Engineer: The target is FMN-binding protein from Eubacteriales: MRGAYSIVKVEIKDGKIAQAEFLQYNADGTLKDENYGKESGDENYQKAQNALKSSEQYTKKLVETQNVDKVDAVSGATSSWNQFKEAAKNALAKAKK

The starting nanobody, numbered sequentially along its chain, is: QVQLVESGGGLVQPGGSLRLSCAASGFTISDSIMGWYRQAPGKQRELVARFIAGEFTDYADSVKGRFTISGDNAKNTVYLQMNSLKPEDTAVYYCNAELLVFRSDSDEDNYWGQGTQVTVSS

Analyst: All structures and binding outcomes here are computed predictions, not assay measurements.

Engineer: Rate F56M with D109R: helps, hurts, or neutral?

Analyst: The pair is predicted to help and becomes the parent. In CDR3, D109 only grazes target K9, whereas R109 forms a salt bridge with target E11. In CDR2, M56 keeps target Y5 but loses R2, and neighboring contacts go too. The new charge pairing may outweigh those losses.

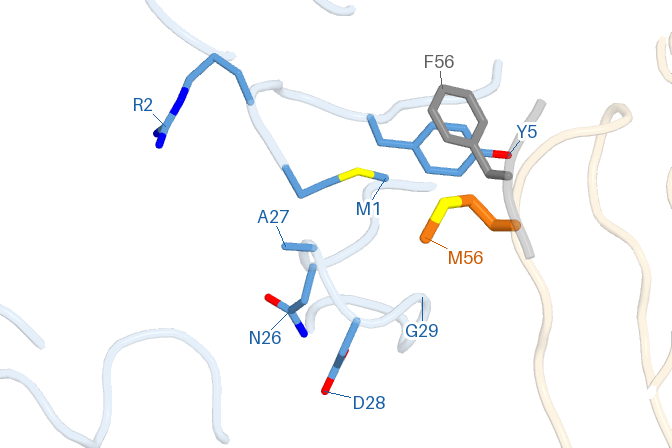
F56M near target R2 and Y5, with the old side chain gray, the new one orange and target residues blue. Only one of the repeated predictions is pictured each time, with dashes for its possible hydrogen bonds; the text counts only contacts that most of the models share.

Engineer: After I52V and F102L, does the binder attach better?

Analyst: No, it is predicted to attach less well. Shortening CDR2's I52 removes most of its packing against target I7 and Y25. In CDR3, L102 preserves the backbone hydrogen bonds to target V10 and I12, though nearby packing rearranges. Either smaller side chain could be responsible.

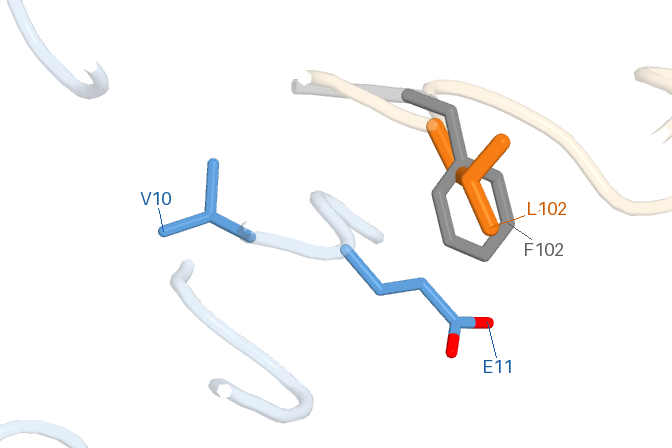
F102L beside target V10 and E11.

Engineer: Can a variant with A53G, M56F and N110D out-bind the parent?

Analyst: No, it falls short in the prediction. F56 regains target R2, G53 gives up a faint touch on target Y5 and I7, and position 110 has no lasting contact either way. These contacts do not explain the drop.

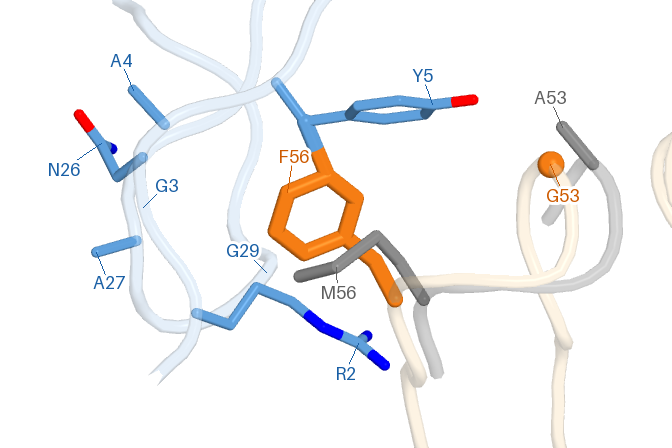
M56F and A53G near target R2 and Y5.

Engineer: Are E55Y and M56F likely to strengthen binding?

Analyst: No, they are predicted to be neutral, so the parent stays. The binder shifts: position 55 trades target Y5 for packing and a backbone hydrogen bond at S6, and F56 covers target Y5 and I7. Binder I52 loses target Y25, so gains and losses may cancel.

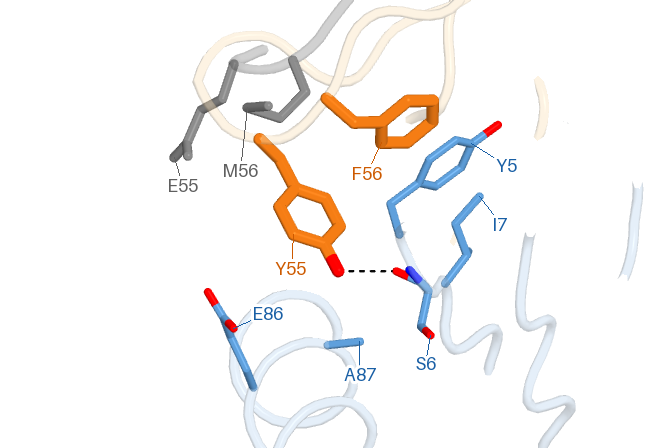
M56F and E55Y near target Y5, S6 and I7, with the old binder overlaid on the new pose.

Engineer: Is the variant with M56F and R103Y worse at binding than the parent?

Analyst: No, it is predicted to be better, and both changes carry forward. F56 again reaches target R2. In CDR3, Y103 loses arginine's hydrogen bond to the target K96 backbone but still lies against I12. An uncharged ring may suit that hydrophobic residue and the nearby lysines, though the change is not isolated.

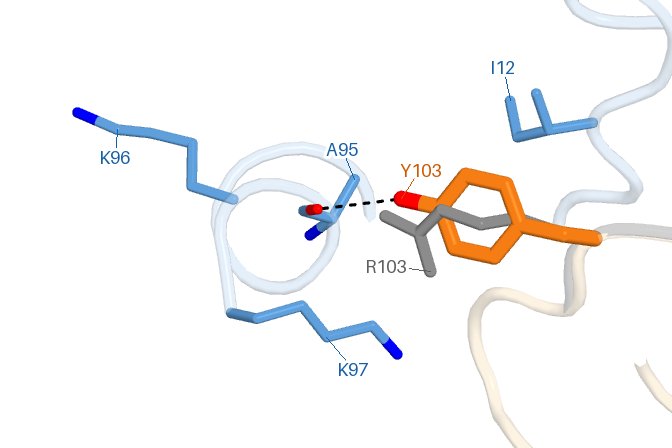
R103Y among target I12, A95, K96 and K97.

Engineer: What do Y103R and E108D do to binding?

Analyst: They weaken predicted binding. R103 still meets target I12, and neither acid at CDR3 position 108 holds a contact, but binder R109 loses its salt bridge to target E11. This fits a preference for tyrosine at 103 without proving it.

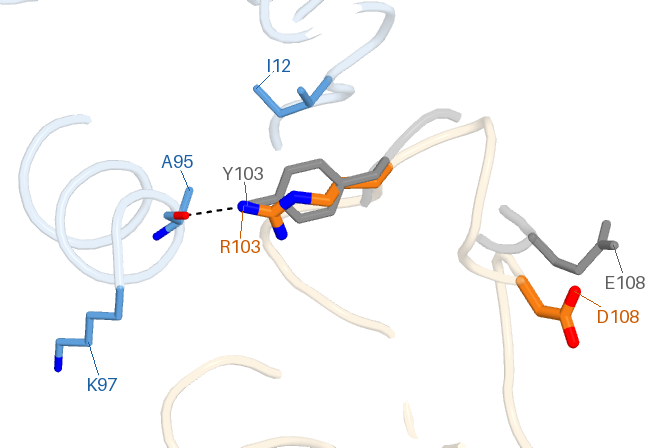
Y103R and E108D, shown with target I12, A95 and K97.

Engineer: How do S104K and D105S rate?

Analyst: They hurt in the prediction. CDR3's S104 hydrogen-bonds to target E11 and the I12 backbone, while K104 hardly reaches E11 and the binder shifts. S105 removes a like-charge pairing with target D14 and gains a backbone hydrogen bond to E11, apparently too little to compensate.

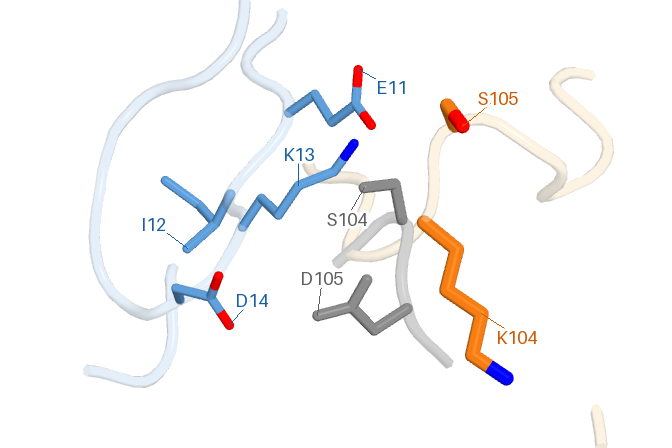
S104K and D105S along target E11 to D14.

Engineer: Does the binder attach better after D31G, F56M and S104D?

Analyst: No, it is expected to attach less well. In CDR1, G31 forfeits the salt bridge to target K94, while M56 retains target R2 and Y5. D104 loses serine's hydrogen bonds, as lysine did, which suggests that a small, neutral side chain fits best there.

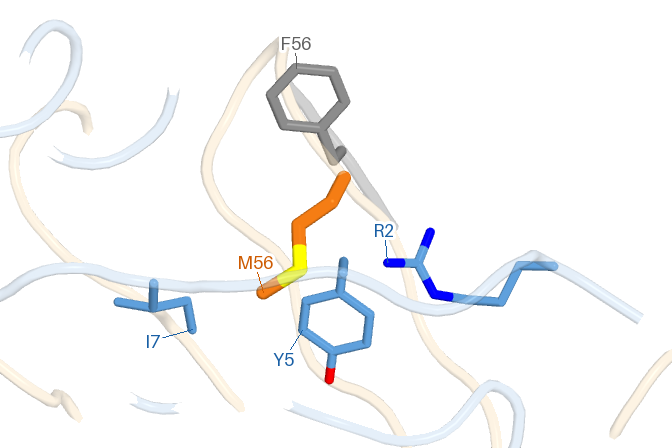
F56M near target R2, Y5 and I7, with the old binder overlaid on the new pose.

Engineer: Can D31Y with Y103G beat the parent?

Analyst: No, it is predicted to fall far short, with no reliable binding position. The changes remove the acid paired with target K94 and the ring against target I12. Either loss might matter, but there are no dependable new contacts to inspect.

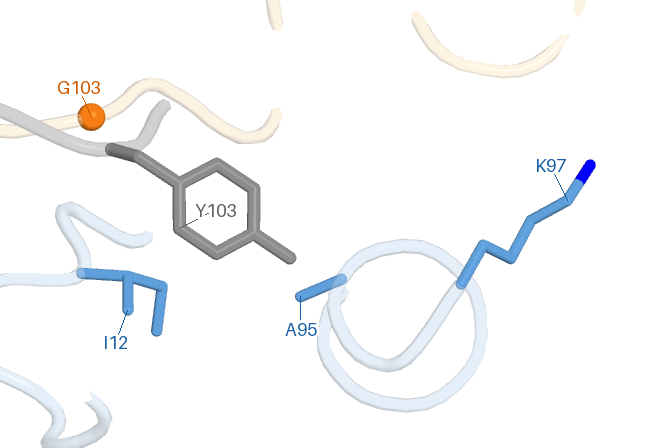
Y103G near target I12, A95 and K97.

Engineer: Are D58N and Y103V likely to improve binding?

Analyst: No, the prediction is about level, and neither is kept. CDR2's D58 only brushes target G29, whereas N58 packs there and hydrogen-bonds to its backbone. V103 leaves target I12 for K97, so a gain at one site may offset a loss at the other.

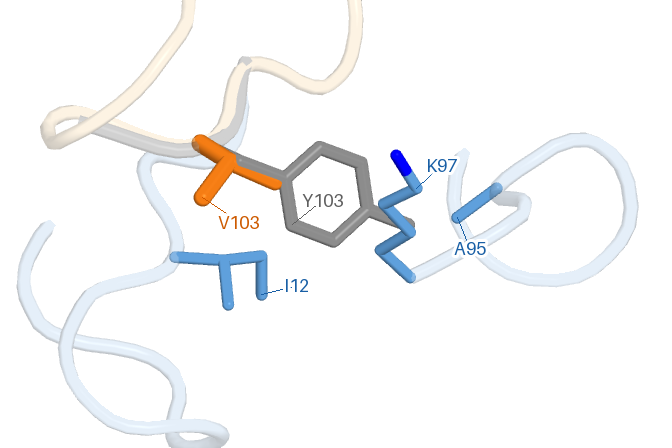
Y103V near target I12, A95 and K97.

Engineer: Is a variant with E55Y and V101R worse than the parent?

Analyst: Yes, it is predicted to be far worse, and its placement is uncertain. E55 only skims target R2, and tyrosine there was tolerated earlier. That points toward CDR3's V101, whose snug contact with target A91 and A95 probably cannot accommodate a long, charged side chain.

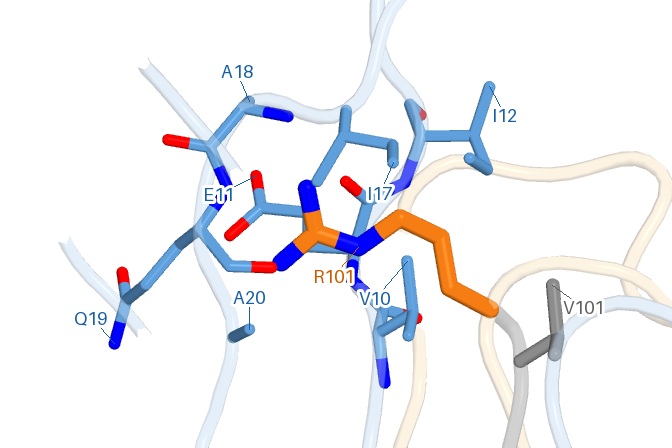
V101R near target V10, E11 and I12, with the variant overlaid on the parent's pose.

Engineer: What do D31E, L100M and F102Y do?

Analyst: They weaken modelled binding. E31 still touches target K94 but loses the salt bridge, and CDR3 position 100 moves from K94 to target I7. Y102 adds a hydrogen bond to target E11, and the backbone pairing survives. The looser hold on K94 is a plausible cause.

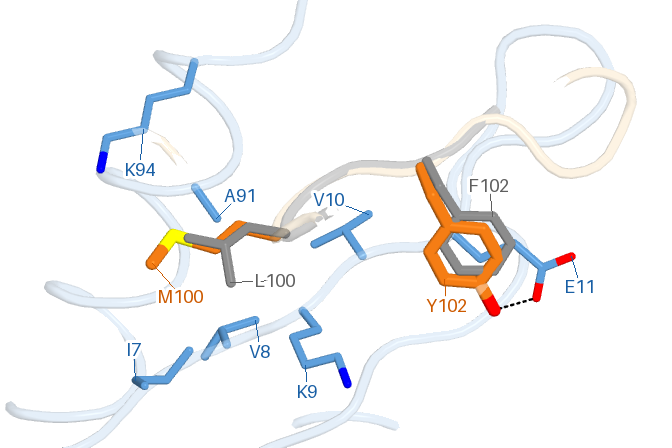
F102Y and L100M near target I7, V10, E11 and K94.

Engineer: Rate F102V with D105F.

Analyst: They are predicted to hurt badly, leaving no trustworthy complex. In the parent, F102 rests on target E11 and pairs with the V10 and I12 backbone, while D105 sits near target D14. Losing one ring or adding the other to a polar patch could unsettle CDR3.

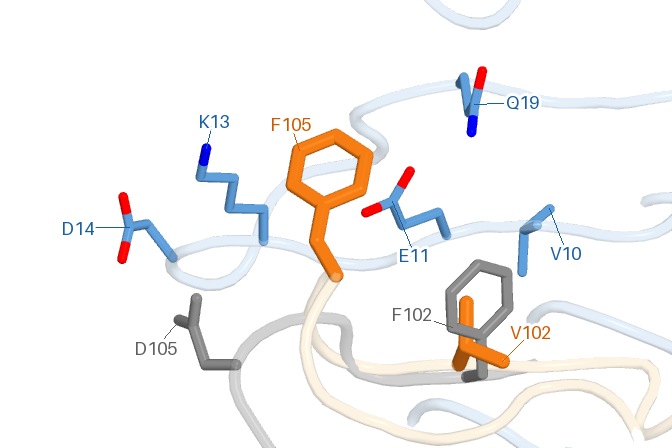
F102V and D105F near target V10, E11, K13 and D14.

Engineer: After A53G, D58S and E108D, does the binder attach better?

Analyst: Yes, it is predicted to attach far better, and this becomes the parent. S58 packs against target G29 and hydrogen-bonds to its backbone, as asparagine did. Binder R50 and E55 gain hydrogen bonds to target Y25 and Y5. G53 makes only glancing contact and D108 nothing lasting. CDR2 seems to seat better, but no single change can take the credit.

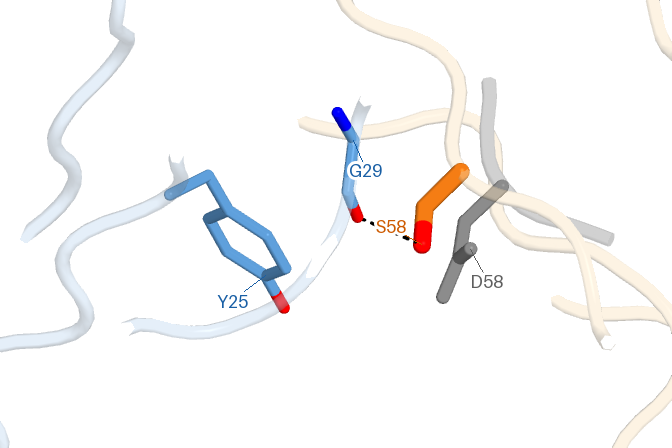
D58S beside target Y25 and G29.

Engineer: Can S58D with V101R out-bind the parent?

Analyst: No, it falls far short in the prediction, without a credible docking position. It replaces the serine bonded to target G29 and the valine against target A91 and A95. Both variants carrying R101 lose their placement, strengthening the suspicion that arginine does not fit.

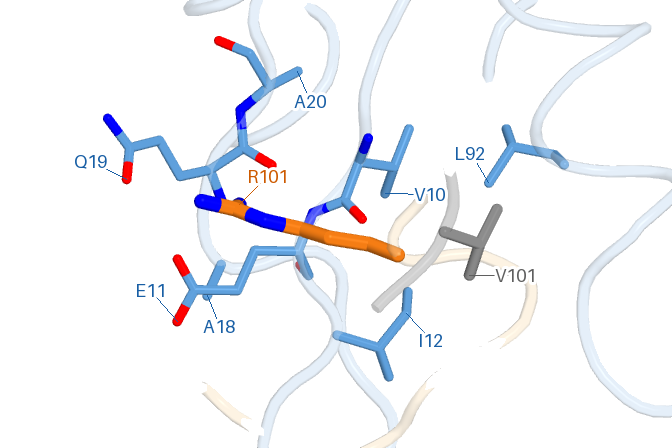
V101R near target V10, I12 and L92, with the variant overlaid on the parent's pose.

Engineer: Are D105G and R109D likely to strengthen binding?

Analyst: No, they are predicted to weaken it greatly. In this parent, R109 bridges to target E21 despite the nearby positive K9, whereas D109 holds no contact. G105 relieves the like-charge pairing with target D14, but CDR2 loses contacts with target R2 and Y25. The lost salt bridge or a floppier CDR3 could be responsible.

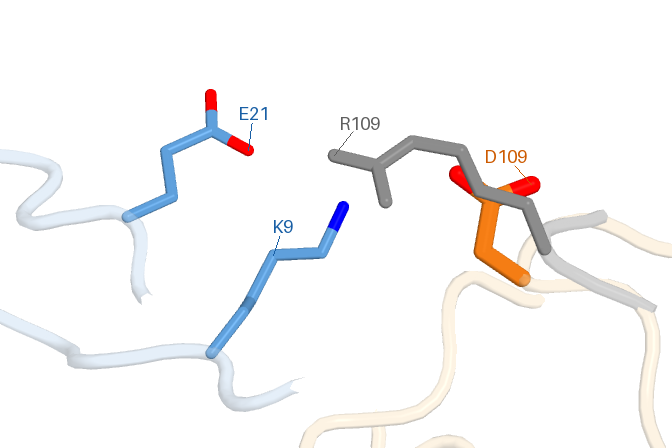
R109D near target K9 and E21.

Engineer: Which design comes out best overall?

Analyst: The one carrying A53G, D58S, R103Y, E108D and D109R, with a confidently modelled interface and far better predicted binding than the start: QVQLVESGGGLVQPGGSLRLSCAASGFTISDSIMGWYRQAPGKQRELVARFIGGEFTSYADSVKGRFTISGDNAKNTVYLQMNSLKPEDTAVYYCNAELLVFYSDSDDRNYWGQGTQVTVSS

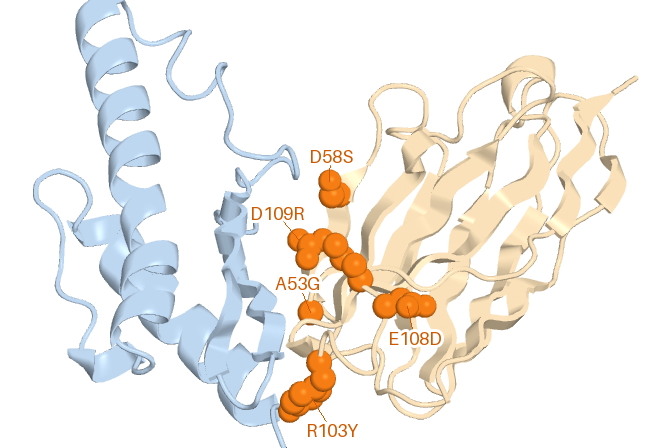
The final complex, with the target pale blue, the binder pale orange and side chains that differ from the start as orange spheres.

Engineer: What does this target want from a binder?

Analyst: The predictions favor a CDR3 whose backbone pairs with the target strand at V10 and I12, through binder positions 100, 102 and 104. They favor leucine at 100, compact hydrophobic valine at 101, phenylalanine at 102, tyrosine at 103 and small, polar serine at 104. Around that core, binder D31 pairs with target K94, E98 with K9, and R109 with E11 or E21.

In CDR2, they favor I52 and F56 against the target's Y5 and Y25 patch, with a neutral hydrogen-bond donor at 58 facing G29.

They disfavor arginine at 101, charge at 104, smaller residues at 52 or 102, and replacing D31. No variant that replaces D105 improves, despite its like-charged neighbor. Because every variant combines changes, these preferences for individual positions remain inferences.